# A nanobody against holo-[acyl-carrier-protein] synthase

The target is holo-[acyl-carrier-protein] synthase from Exiguobacterium sp.

Target sequence: MIVGIGVDIVELDRMARSMKQPRFLKRLLTDAEYELSQQYPLPRQIEFVSGRFAAKEAYAKAIGTGIAHGLSWRHIEILPDETGRPVMTAPFVGKIHVSISHSQTYAIAQVILEEEGHHVSS

Starting nanobody, numbered sequentially along the chain: EVQVVESGGGLVQPGGSLRLSCAASGFSSNYYILVIAWYRQAPGNQHERVAIISRDGYINYRDSVKGRFTISRDNAKNTGYLQMNSLKSEDTAVYYCATALRDRDGPTGREDYWGQGTQVTVSS

In silico complex, binder last:
């Protein structure tokens, strides 16, 4: 059963300006995300960071709390699987579907949260 | 095989207290419990999340139980707890523990397990 959906869009230019503050990246990204970001040339770093920002905001909208009241950016992690698809880990029991896209100007992410019913086991 | 087992349910009068336990076992050392959550379902209702705790300390409660219920966990024992105080008749439900297991070595090892449930009945 779908229990939440969130979407967020962010401007790449504003993200690039925020990234000039080194503490910004460490506040936003987990250690593993940060290490991945550092492997990219700057234009791709901006896209990567913007996508993670949008995805974490989309998660916070889907769960209904915002990035506030105990939920921090670093509680949410998006890493690629073996095929390069983003996989989100966050404080949620159930399936987390995430998709991230970019244009020359924006990054957008959508998060869908599903919970399994009680129904069984066996 | 992975098992999640709840305990601590029972019959209690309004205003009373119960402590539920959720023990997870049977998973390899490559996995750890990222999240423990308590859900409940009364007859004729959809199940609802009551409380959630993550390994890194994030905690959230359903508004109707905030201030009365406390979630906690003991990572060394792979066990979660729900202390339920000031119980009301509307808290009557089957309570389920749900766990999210994650692989220490990769982002894609994600497995979720649910217990069979424990009945909590609050009646005068």

All the structures and binding effects described here come from computational prediction, and none has been measured.

## Binder positions in CDR3, the framework and CDR2

With A100→R in place in CDR3, the binder is predicted to fall far short of the starting design, our initial reference. The alanine only grazes target F92 and V93, two hydrophobic loop residues. Arginine reaches further and forms a hydrogen bond to the backbone of target G94, but elsewhere binder T108 loses its packing on target D81. A long, charged side chain seems to cost more beside this greasy patch than a hydrogen bond repays, and the alanine stays.

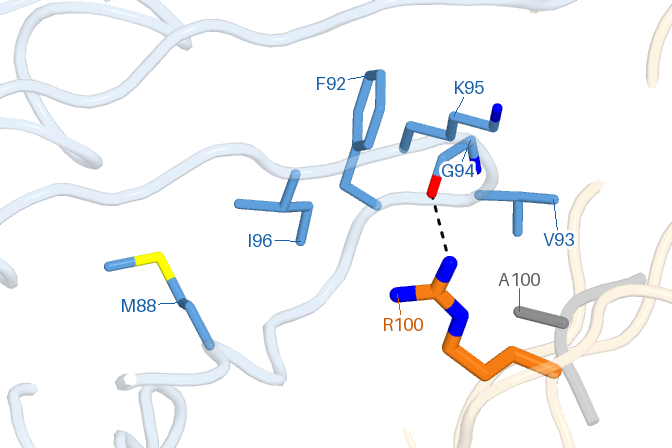
A100→R near target F92, V93 and G94, with the old side chain in gray, the new one in orange and target residues in blue. In every panel, a dashed line is a polar contact in that particular model; some don't hold up in repeat predictions, and the text doesn't count them.

For the framework replacement R49→V, the computed binding outlook is strongly negative. The arginine makes only glancing contact with target I63, P91 and F92, so a hydrophobic residue might look like a natural fit. Yet the valine variant cannot be placed reliably on the target. Those faint contacts do not explain so large a loss.

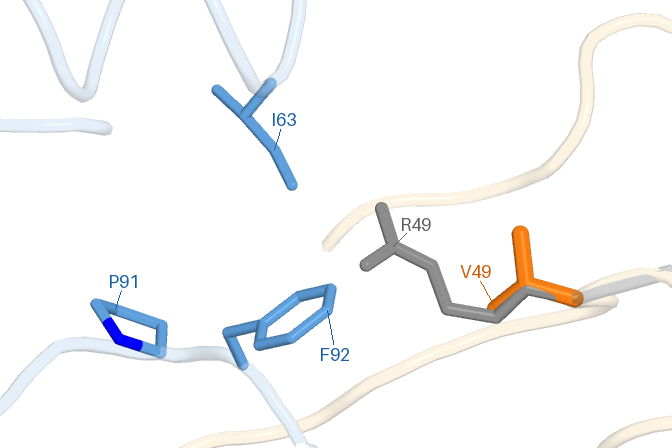
R49→V laid onto the reference pose, beside target I63, P91 and F92.

D56→N, in CDR2, probably makes no real difference to predicted binding. The aspartate rests against target H75, in a helix. Asparagine keeps that packing and adds a backbone hydrogen bond with the same histidine, while binder R102 settles against target T89. The two side chains are nearly the same shape, which suggests that fit matters more here than charge. The reference keeps D56.

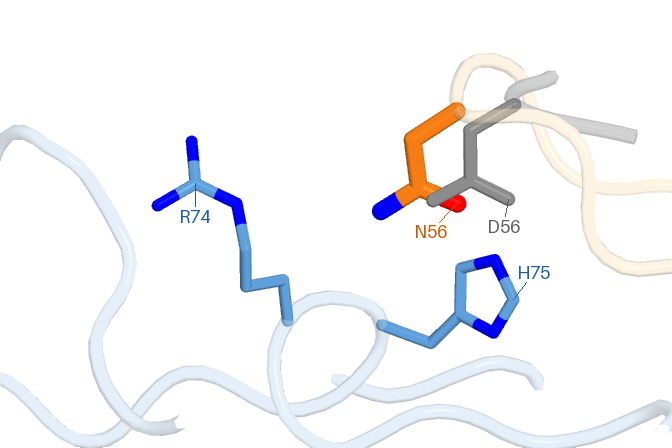
D56→N next to target R74 and H75.

## Along CDR3

In silico, the affinity of the variant carrying A100→F and R102→S drops far below that of the reference. Both original contacts are light, with binder A100 brushing target F92 and V93, and binder R102 brushing target T89 and F92. The variant has no dependable pose to inspect. The phenyl ring may be too bulky, or the serine too short, but the two effects cannot be separated.

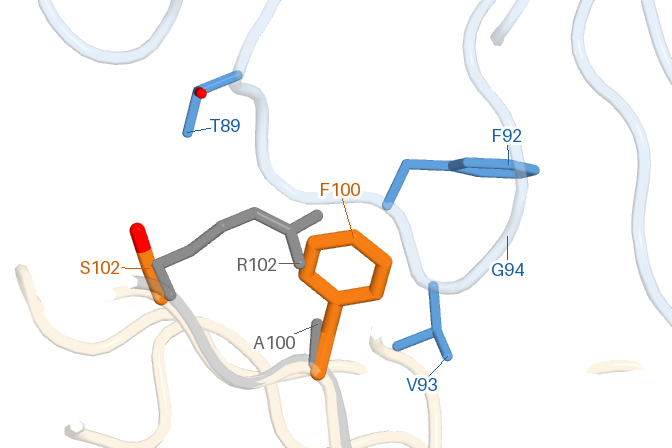
A100→F and R102→S superposed on the reference pose, with target T89, F92, V93 and G94.

Next comes G109→R with R110→L, and the predicted verdict is severely detrimental. Binder G109 has no lasting contact with the target, and R110 only skims target V87, M88, G94 and I96. After the change, no convincing binding arrangement emerges. The pair shifts a positive charge along the loop, adds a hydrophobic side chain and removes a flexible glycine, and this variant alone cannot tell us which matters.

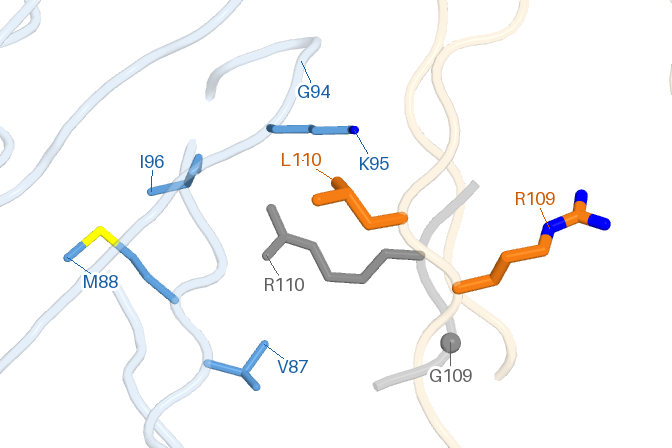
G109→R and R110→L laid onto the reference pose, near target V87, M88, G94 and I96.

With A98→Y and R102→S in place, the modelled binder appears to underperform the reference by a wide margin. Binder A98 sits directly against target V93, while R102 lies at the edge of target T89 and F92. The variant's position on the target is uncertain. A tyrosine could well crowd a spot where a methyl group already makes contact, although the serine, shared with an earlier poor variant, is also a suspect.

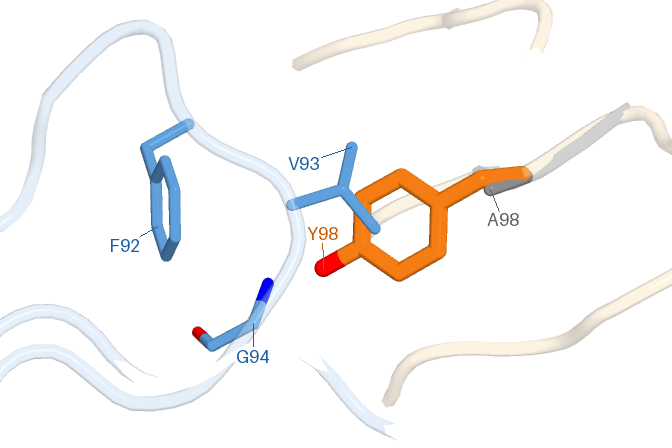
A98→Y superposed on the reference pose, beside target F92, V93 and G94.

P107→M probably impairs binding severely, according to the prediction. The proline lies against target L79, a strand residue, and with methionine the complex is no longer well defined. Methionine is also hydrophobic, so a nonpolar side chain is evidently not enough. My inference is that proline's compact ring and restricted backbone help hold CDR3 in a shape that meets the strand.

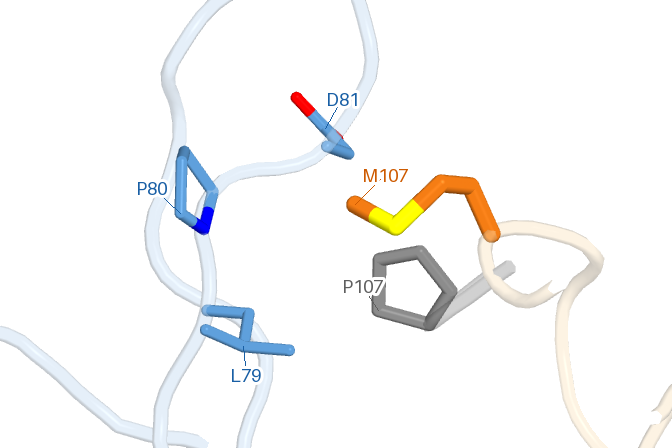
P107→M with target L79, P80 and D81.

## The framework around positions 47 and 49

Computed affinity for the variant with H47→K and R49→M declines steeply relative to the reference. Binder H47 just reaches target E115 and H118, and R49 has its light contact with target I63, P91 and F92. On paper, lysine could pair with the glutamate and methionine could suit the hydrophobic patch. No trustworthy pose supports either idea, and neither replacement can be blamed alone.

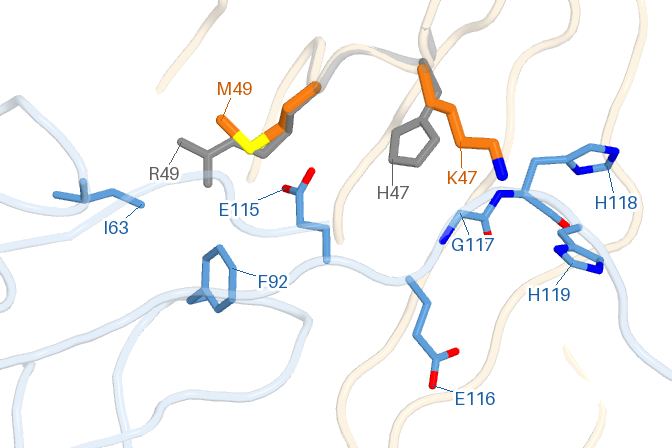
H47→K and R49→M laid onto the reference pose, with target I63, F92, E115 and H118.

For R49→W, the modelled verdict is heavily detrimental. Tryptophan offers a broad ring where arginine only grazes target I63, P91 and F92, but the binder finds no settled placement. Valine, tryptophan and, as part of a pair, methionine all fare badly here despite their different sizes. Arginine's charge or hydrogen bonding may support the binder's own structure, though the target contacts cannot establish that.

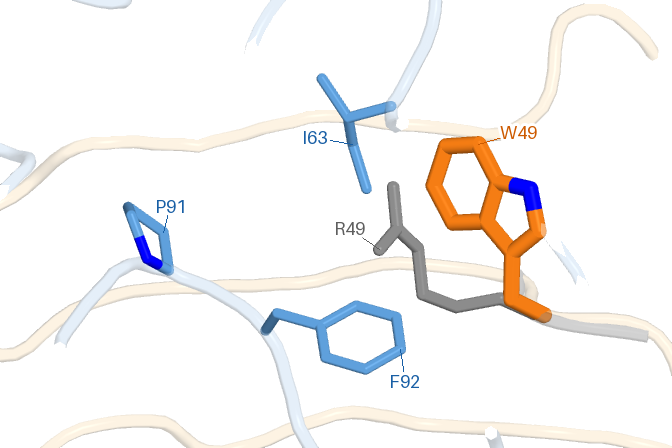
R49→W superposed on the reference pose, near target I63, P91 and F92.

With H47→W in the framework and T108→H in CDR3, the binder is expected to underperform the reference. The tryptophan exchanges faint contacts with target E115 and H118 for packing and a hydrogen bond with target H119. Binder H108 lies against target D81, as the threonine does. These contacts give no clear reason for the decline, though H119 is close to the chain's end and may be a poor anchor. The starting design remains the reference.

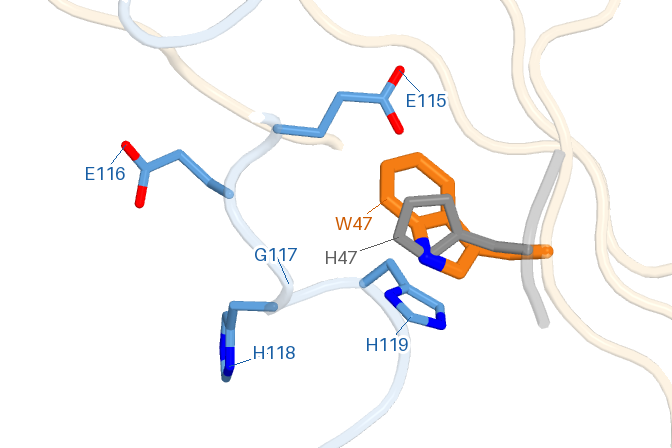
H47→W beside target E115, H118 and H119.

## CDR3 against the target's strands and loops

For R110→L on its own, the predicted binding outlook is positive. Where arginine skims target V87, M88, G94 and I96, leucine packs against target T89. Nearby, binder T108 leaves target D81, rests on target L79 and forms a hydrogen bond to the backbone of target P80. A compact hydrophobic side chain plausibly suits the methyl-bearing T89 better than a long, charged one. This variant becomes the reference. It also points to G109→R as the trouble in the earlier pair, since that is the only difference between the two variants.

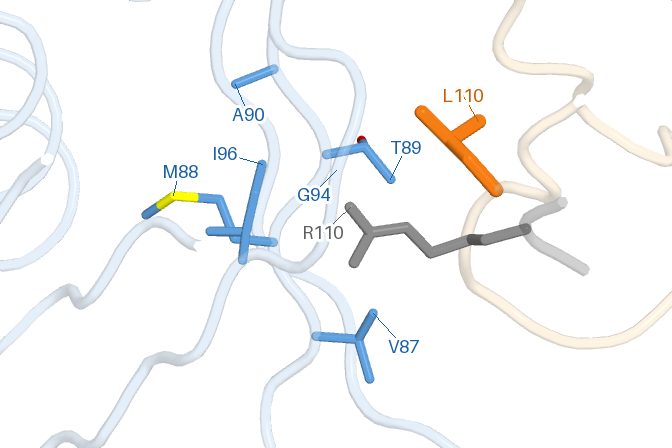
R110→L among target V87, M88, T89 and G94.

R102→Y probably does great harm to modelled binding. In the new reference, binder R102 forms a salt bridge with target E77, on a strand. Tyrosine cannot supply the positive charge, and the variant has no reliable docking position. Loss of the ion pair is the simplest reading, with the ring's bulk a possible further cost.

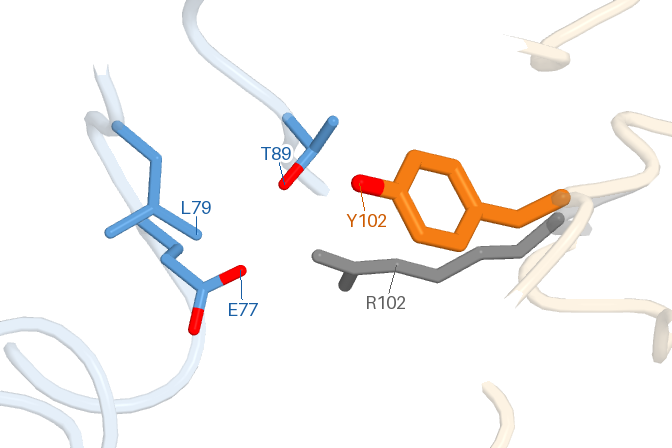
R102→Y laid onto the reference pose, with target E77, L79 and T89.

In silico, the affinity of the variant with D103→N and D112→N improves over the reference. Binder position 103 makes no persistent target contact as either residue. At 112, asparagine keeps the aspartate's packing on target V93 and its hydrogen bond to the backbone of target G94, and now packs against G94 too. The gain comes even though binder T108 loses its hydrogen bond to target P80.

A neutral amide may be easier to bury against this loop than a carboxylate, and shedding negative charge may help on a surface bearing target E77, D81 and E82. Neither replacement is tested alone, and both pass into the new reference.

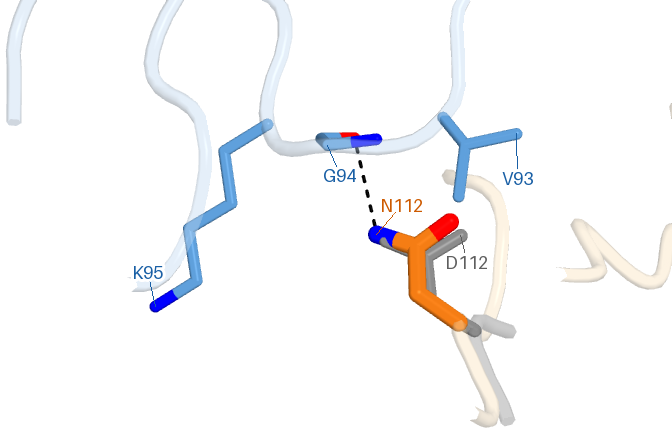
D112→N next to target V93, G94 and K95.

The computed verdict on A100→D is strongly detrimental. Aspartate packs against target V93, which alanine only brushes. Binder L34 gains contact with target T89 and binder P107 with target V87, while binder V35 comes away from target P91. The contacts alone would hardly suggest such a loss. More likely, it is costly to strip water from a carboxylate beside target F92 and V93. Both charges have now fared badly at this position, and the reference is unchanged.

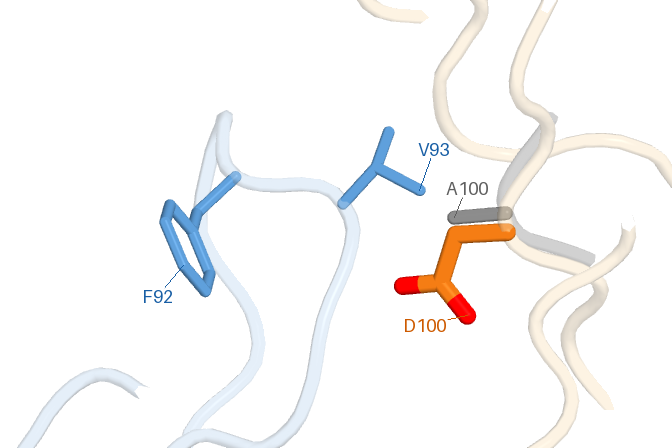
A100→D beside target F92 and V93.

With A100→V and G106→R in place, the binder is predicted to outbind the reference. Valine turns alanine's glancing contact into packing against target V93, without bringing a charge. Arginine, replacing a glycine with no regular partner, forms a salt bridge with target E82 in a loop. Around them, binder T108 regains target D81 and binder W114 meets target V93, while binder V35 loses target P91 and V93 and binder Y39 stops packing against target E115.

Both new side chains make chemical sense, but they arrive together and I cannot divide the credit. This variant becomes the reference.

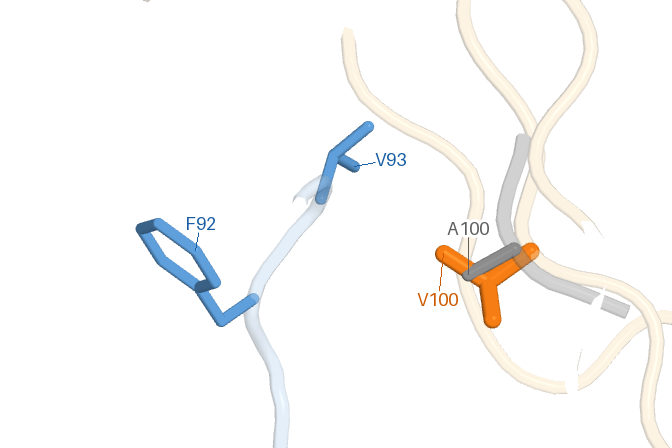
A100→V beside target F92 and V93.

For R102→T combined with L110→S, the expected binding outlook is negative. Threonine gives up the salt bridge with target E77 and only grazes target T89, where arginine packs. Serine loses leucine's contact with T89 and just reaches target G94. Binder T108 also lifts off target L79, D81 and V87. Some packing is gained, by binder V35 on target P91, binder R106 on target E82 and binder P107 on target V87, but apparently too little to offset the looser fit on the strands. Neither replacement is kept.

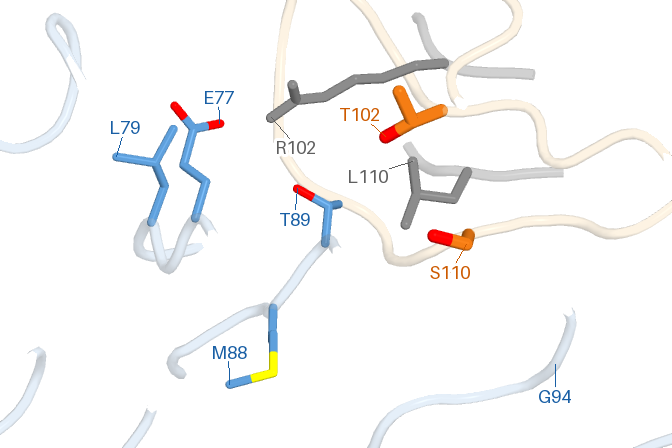
R102→T and L110→S with target E77, L79, T89 and G94.

R102→Q probably weakens predicted binding a great deal. Glutamine is fairly long and polar but uncharged, and it keeps neither the salt bridge with target E77 nor the packing on target T89. The binder shifts on the target, and over in CDR2, D56 loses target H75. This suggests that R102 helps set the position of the whole nanobody, although the contacts do not explain why the threonine pair suffers less. The arginine stays.

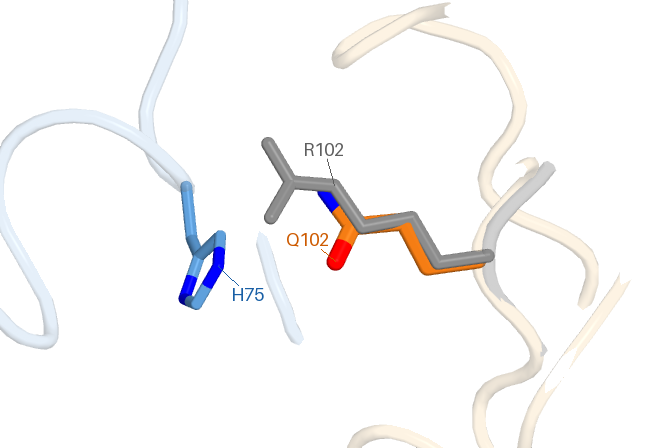
R102→Q with the reference binder laid onto the new pose, and target H75 drawn.

## The interface as a whole

The best design carries A100→V, D103→N, G106→R, R110→L and D112→N, all in CDR3. It is predicted to bind far better than the starting nanobody, and its interface is modelled with confidence.

Final sequence: EVQVVESGGGLVQPGGSLRLSCAASGFSSNYYILVIAWYRQAPGNQHERVAIISRDGYINYRDSVKGRFTISRDNAKNTGYLQMNSLKSEDTAVYYCATVLRNRDRPTGLENYWGQGTQVTVSS

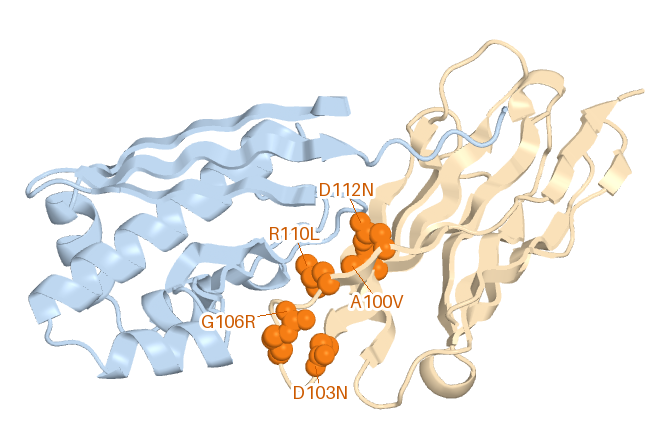
The whole final complex, with the target in pale blue, the binder in pale orange and the side chains that differ from the start as orange spheres.

The predictions favor a binder that covers the target's P91 to G94 loop with uncharged, largely hydrophobic side chains. Binder Y39, A98, V100 and W114 gather around target V93, binder I52, S54 and Y58 cover target P91, and binder N112 forms a hydrogen bond to the backbone of target G94. Position 100 does best small and nonpolar, and either charge should be avoided there. Aromatic rings at 98 and 100 also look unpromising, though each is seen only alongside R102→S.

On the target's strands, the preference is for compact packing, with binder P107 on target L79, binder T108 on target L79, D81 and V87, and binder L110 on target T89. Positive charge is favored where it has an acidic partner, as binder R102 has in target E77 and binder R106 in target E82. The evidence is strongest for R102, since every variant that replaces it is predicted to bind worse. In CDR2, aspartate and asparagine serve about equally at position 56 against target H75, and binder Y58 also lies across target G70, L71 and H75.

The predictions also favor leaving binder R49, P107 and G109 alone and, less certainly, H47, which ends up hydrogen-bonded to target E115. R49 and G109 make little or no contact with the target, yet replacing them is computed to be very costly, so a residue that looks idle at the interface is not necessarily free to change.